# Mutations in a minibinder against MoaD

Our target is the molybdenum biosynthesis protein MoaD from Petrotoga.

Target sequence: MKIKFFSLIKFDLNKDEVDYQLSGSKSVKEIIKLLDREFDNYFNRKLLKGGELKSGTIILLNGRNILHLQGLDTLVENKDEITIFPPSGGG

Starting binder sequence: GKEDKKVVRVELRKMVEQKDGSYTLVFEVESEDGVIHFIAIEVPEKNLDNITPENAKLIPGQTPFVEKVMREVFKRMRRVMRRVLRKLRQ

Here is the predicted structure of the unmutated complex.
């Protein structure tokens, strides 16, 4: 599955995207844990407060905001695409 | 802060057509202090050139800045979308 980063995330990680192979469905929360294994807990620090998304964070699943789905519990599969926009910050 | 900050820029960053004929739009909103905010809305195709708070799905939990300046942001979104749609038409 493909995960695209926008704005400050791209600069902080010096990466535009990652591609993971999933062996079944995973929740967005579990995808964030996979990202955090690679990026030293960056996504937990940047996107979450108390296990919830910080205000202004946008996560799209195939172009649909997960807050219109099941939030962090939304399931994704290997063919899906996730796009992450960070909460507010300098440009 | 208690400072009144103004919107200085709104740009369309992503536009995705959904299977039901609605669109997800992501706008970048810059305040005059250089802070970037992202806003995602869902709007029916028929309303792409006239986005209003009544015809667009906006989730709760926007930043305090965005909530304060929402009227100006929608006004600018309409201007941006009208320009985008004009360029797409022949």

Every structure and every effect we discuss is a computer prediction, unconfirmed by experiment.

## H37Y

We begin on the binder's third strand, where H37 rests against target S88, and swap it for tyrosine. This variant is predicted to bind more weakly, so the starting sequence remains our working design. Its placement on the target is too uncertain to read contacts from, and we can only guess that the larger ring fits poorly.

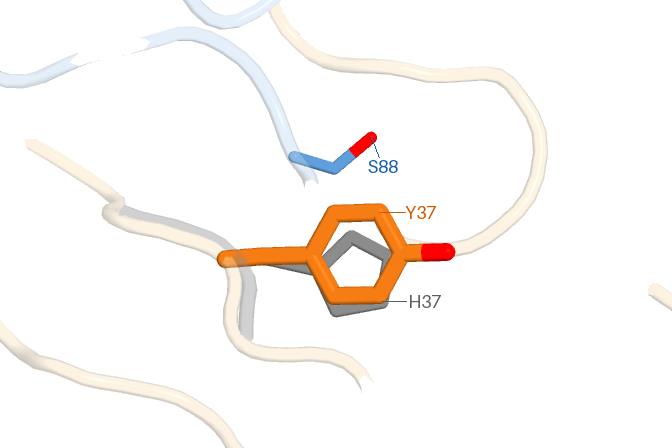
H37Y is overlaid on the earlier design's pose near target S88, with the old side chain gray, the new one orange and the target blue. Throughout, dashed lines are the polar contacts of just the one model drawn; the description keeps to bonds found in a majority of the models.

## K57I

Binder K57 sits in a loop and touches target H68. Changing it to isoleucine is predicted to be neutral, and we keep the lysine. The isoleucine makes no consistent contact with the target, which suggests that the lysine's contact contributes little.

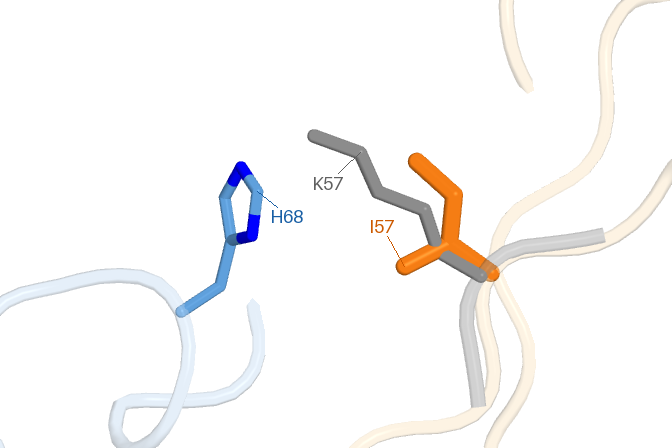
K57I is shown beside target H68.

## I39V

On the binder's third strand, I39 only grazes target I58. When we shorten it to valine, predicted affinity hardly moves, and the working design stays as it is. Valine grazes the same residue, so the missing carbon probably matters little to the interface.

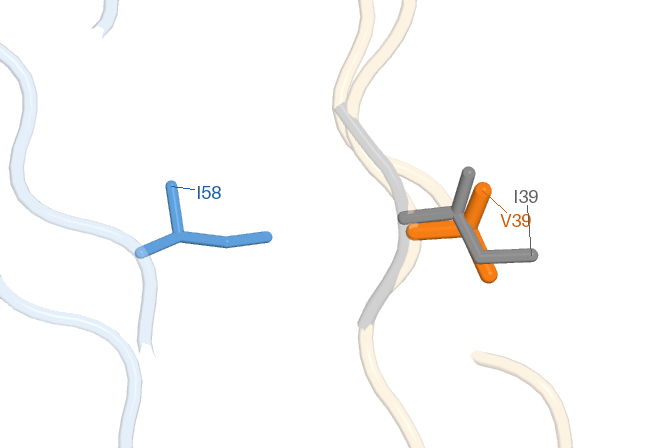
I39V is shown with target I58.

## Q18L

Now take Q18, on the binder's first strand, which hydrogen-bonds to the backbone of target G63. With leucine here, the binder is predicted to bind more tightly, and Q18L enters the working design.

Leucine gives up the hydrogen bond and lies against G63 instead. Nearby, binder T24 shifts its packing from target G63 to L60, and binder K14 picks up target T83. A surface hydrogen bond has to compete with water, so nonpolar packing may be worth more here, though the neighbors' adjustments could also contribute.

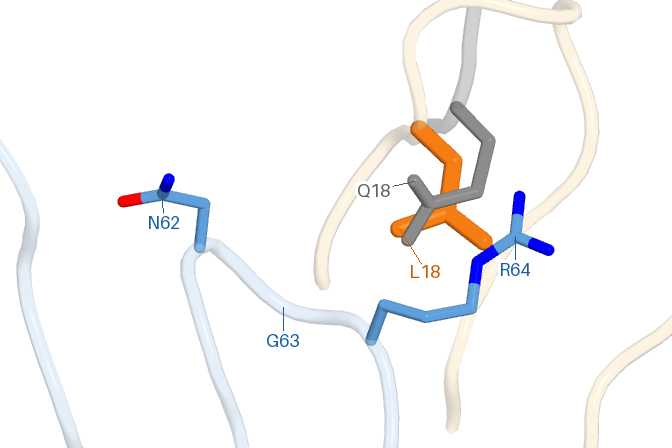
Q18L is shown with target N62, G63 and R64.

## L58Y

Binder L58, a loop residue with no consistent target contact, becomes tyrosine. The modelled interface improves greatly, and we carry the mutation forward.

The tyrosine itself only brushes target H68, which hardly explains so large an effect. But look elsewhere: binder H37 gains a hydrogen bond to target S88, and the backbone of binder Q62 gains one to the backbone of target G56. Tyrosine may act indirectly, settling the loop in a way that seats the whole binder better.

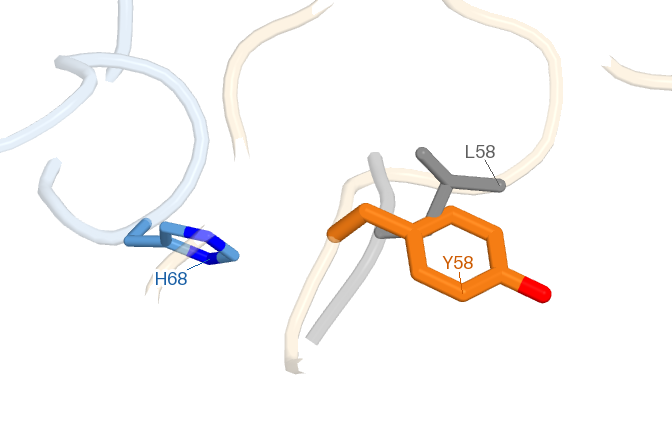
L58Y is shown near target H68.

## K14L

In the working design, K14 on the first strand touches target F6 and F85 and lies close to target K4. We replace it with leucine. Predicted affinity is higher, so K14L joins Q18L and L58Y.

Leucine keeps the contact with F85, though not with F6, and binder R13 now reaches F85 too. The likely gain is that a positive charge no longer sits beside the target's lysine, while the aromatic ring still has a hydrocarbon partner.

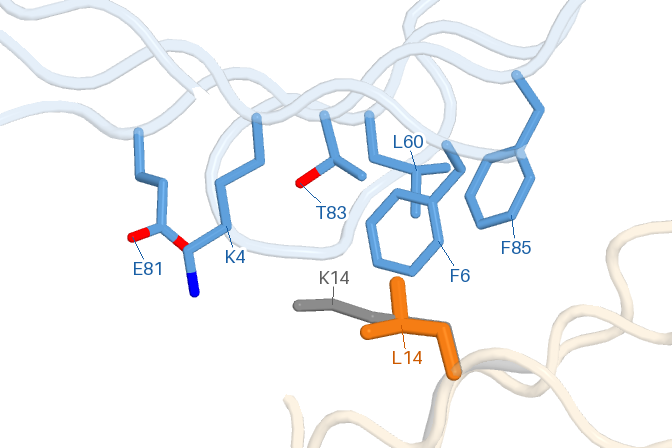
K14L is shown among target K4, F6, L60, E81, T83 and F85.

## Q62N

Binder Q62, in the loop, hydrogen-bonds through its backbone to target S55 and G56. Its side chain also bonds to the G56 backbone, and the residue touches target L67. Shortening it to asparagine is predicted to be neutral, so glutamine stays.

Asparagine preserves the hydrogen bonds but loses L67, and binder R13 lets go of target F85. Neither lost contact seems to count for much.

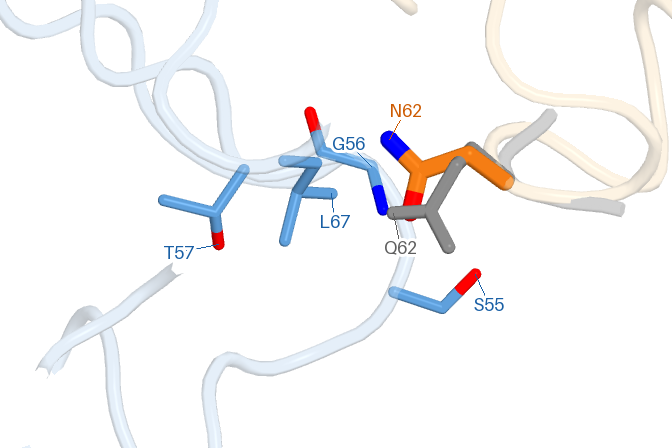
Q62N is shown with target S55, G56, T57 and L67.

## K57R

We return to binder K57, which touches target H68 and lies near the positive charge of target R64, and try arginine. The modelled interface is about as good as before, and we leave the working design alone.

Arginine keeps the H68 contact and adds a hydrogen bond to it, but the like charges remain close. An extra hydrogen bond evidently need not bring a gain.

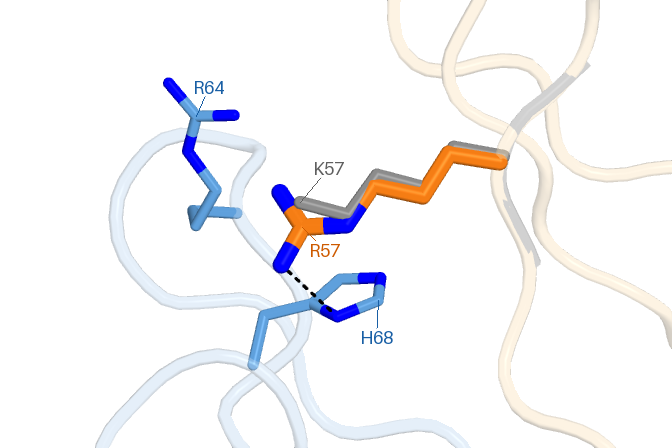
K57R is shown with target R64 and H68.

## V35S

V35, on the binder's third strand, lies against target G89. With a small, polar serine in its place, predicted affinity is essentially unchanged, and we retain valine. Serine only skims target G89, G90 and G91, suggesting that this glycine tail has little need of a hydrophobic side chain here.

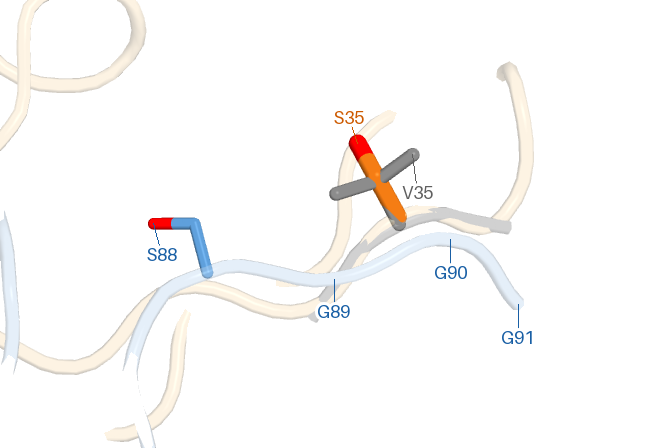
V35S is shown along target S88, G89, G90 and G91.

## F38M

Further along that strand, binder F38 contacts target S7, F85 and P86. We change it to methionine. The variant is predicted to bind far more weakly, and we set it aside.

Methionine holds on to F85 alone. Binder H37 also loses its hydrogen bond to target S88, and binder R13 its contact with F85. Being hydrophobic is apparently not enough: a flat, rigid ring probably fills this site in a way a flexible chain cannot.

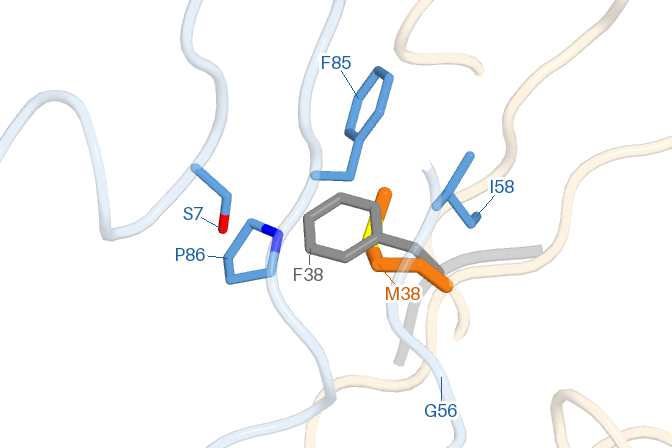
F38M is shown with target S7, G56, I58, F85 and P86.

## I59K

In the binder's loop, I59 leans on L67 and H68 of a target helix. Mutating it to lysine is predicted to be deleterious, so isoleucine stays.

Lysine still touches both residues and even hydrogen-bonds to the L67 backbone. However, the side chain of binder Q62 loses its bond to target G56, and binder R13 leaves target F85. The cost of bringing a charge against a leucine, together with the disturbed loop, may outweigh the new bond.

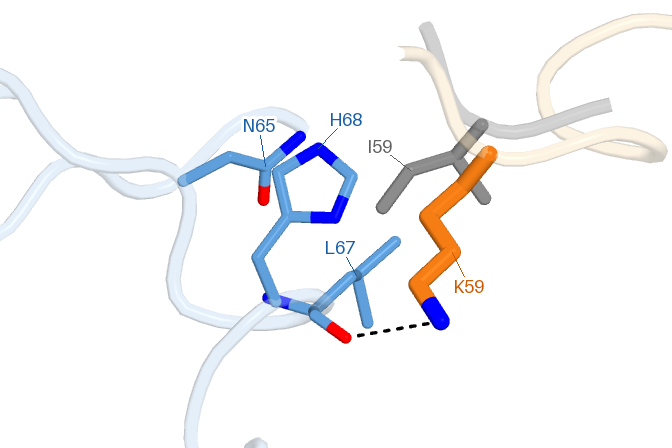
I59K is shown with target N65, L67 and H68.

## I59D

What about a negative charge where binder I59 meets target L67 and H68? With aspartate, predicted affinity is lower than for the working design, and we again keep isoleucine.

Aspartate retains only L67. Binder V16 loses target G63 and binder R13 loses target F85, although binder K57 is no longer close to target R64. Since both charges fare worse, this patch probably prefers a nonpolar partner.

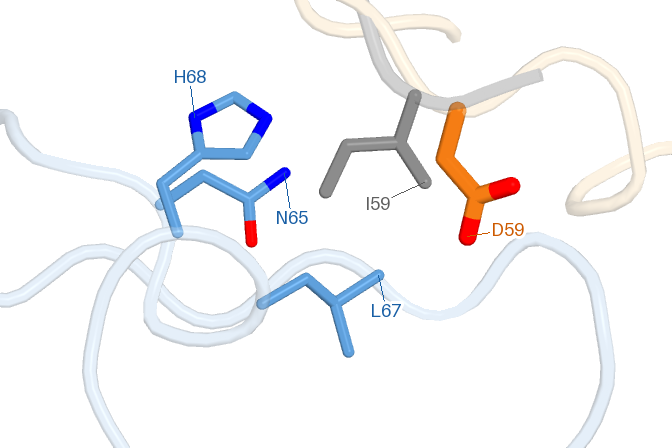
I59D is shown with target N65, L67 and H68.

## F38E

Next we put glutamate in place of binder F38, the ring that meets target S7, F85 and P86. The modelled interface deteriorates sharply, and the mutation is dropped.

Glutamate hydrogen-bonds to S7 and still touches F85, but loses P86. Binder H37 comes away from target S88, as does binder R13 from F85. As with methionine, the missing ring is the likely cause, perhaps compounded here by a partly buried charge. A new hydrogen bond from binder Q62 to the backbone of target T57 does not make up for it.

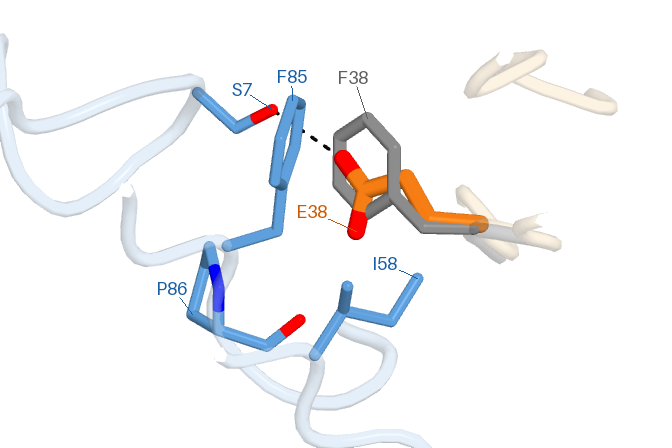
F38E is shown with target S7, I58, F85 and P86.

## A40L

Binder A40, also on the third strand, sits against target I58. We enlarge it to leucine. Predicted affinity is much lower, so the working design keeps alanine.

Leucine reaches target L60 and N65 as well as I58, while binder E42 loses its packing against target R64 and binder R13 against target F85. More contacts at one position need not mean a better fit: the extra bulk probably wedges the surfaces apart.

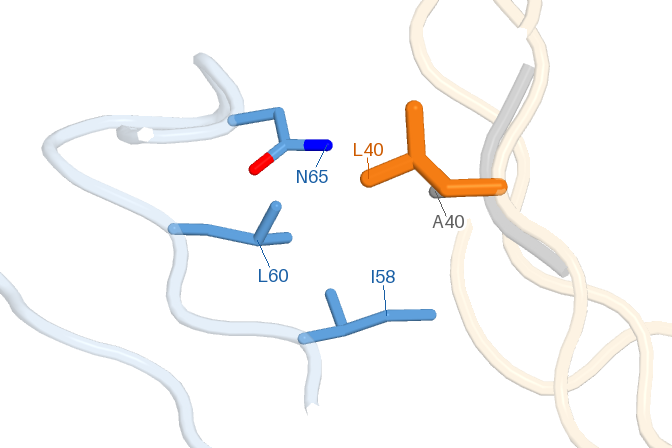
A40L is shown with target I58, L60 and N65.

## A40R

We now give binder A40, the neighbor of target I58, a long, charged arginine. This is predicted to be strongly deleterious, and alanine again stays. The binder cannot be placed reliably, so we have no new contacts to interpret. Taken with leucine, the result suggests there is room only for a small side chain.

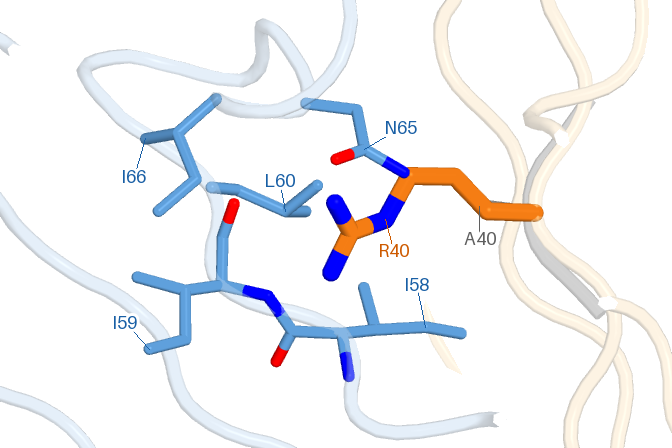
A40R is overlaid on the earlier design's pose, with target I58, I59, L60, N65 and I66.

## V35G

Here we remove the side chain of binder V35, which touches target G89. The glycine variant is predicted to bind about as tightly as the working design, and we do not adopt it. Like serine, glycine makes only glancing contact with target G89, G90 and G91, so the valine side chain appears dispensable.

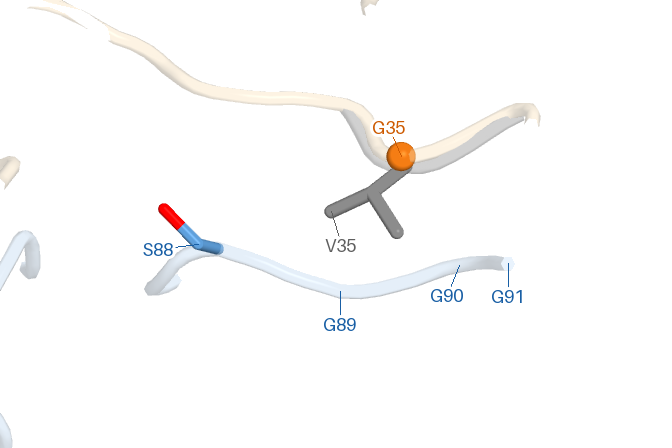
V35G is shown along target S88, G89, G90 and G91.

## What this target wants from a binder

The best design in the series carries K14L, Q18L and L58Y, and is predicted to bind far more tightly than the starting one, with a confidently modelled interface.

Final binder sequence: GKEDKKVVRVELRLMVELKDGSYTLVFEVESEDGVIHFIAIEVPEKNLDNITPENAKYIPGQTPFVEKVMREVFKRMRRVMRRVLRKLRQ

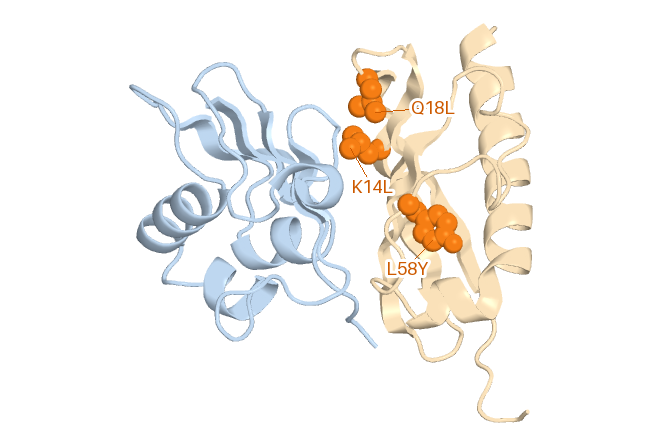
The final complex is shown with the target pale blue, the binder pale orange and the side chains from K14L, Q18L and L58Y as orange spheres.

The predictions put the binder's third strand at the heart of the interface. They favor phenylalanine at 38, against target S7, F85 and P86, and a small alanine at 40, against target I58. They also prefer histidine to tyrosine at 37, beside target S88. On either side, binder I36 makes a backbone hydrogen bond with target G89 and binder E42 a salt bridge with target R64, though no variant tests those positions.

On the binder's first strand, the predictions favor leucine at 14 and 18, facing target F85 and G63 respectively. In the loop, they favor nonpolar isoleucine at 59, against target L67 and H68, and tyrosine at 58, whose benefit seems indirect. Binder positions 35, 39, 57 and 62 tolerate the mutations tried.

What the predictions tell us to avoid in the binder is losing the ring at 38, adding bulk at 40, putting either charge at 59, or leaving a positive charge at 14 next to target K4.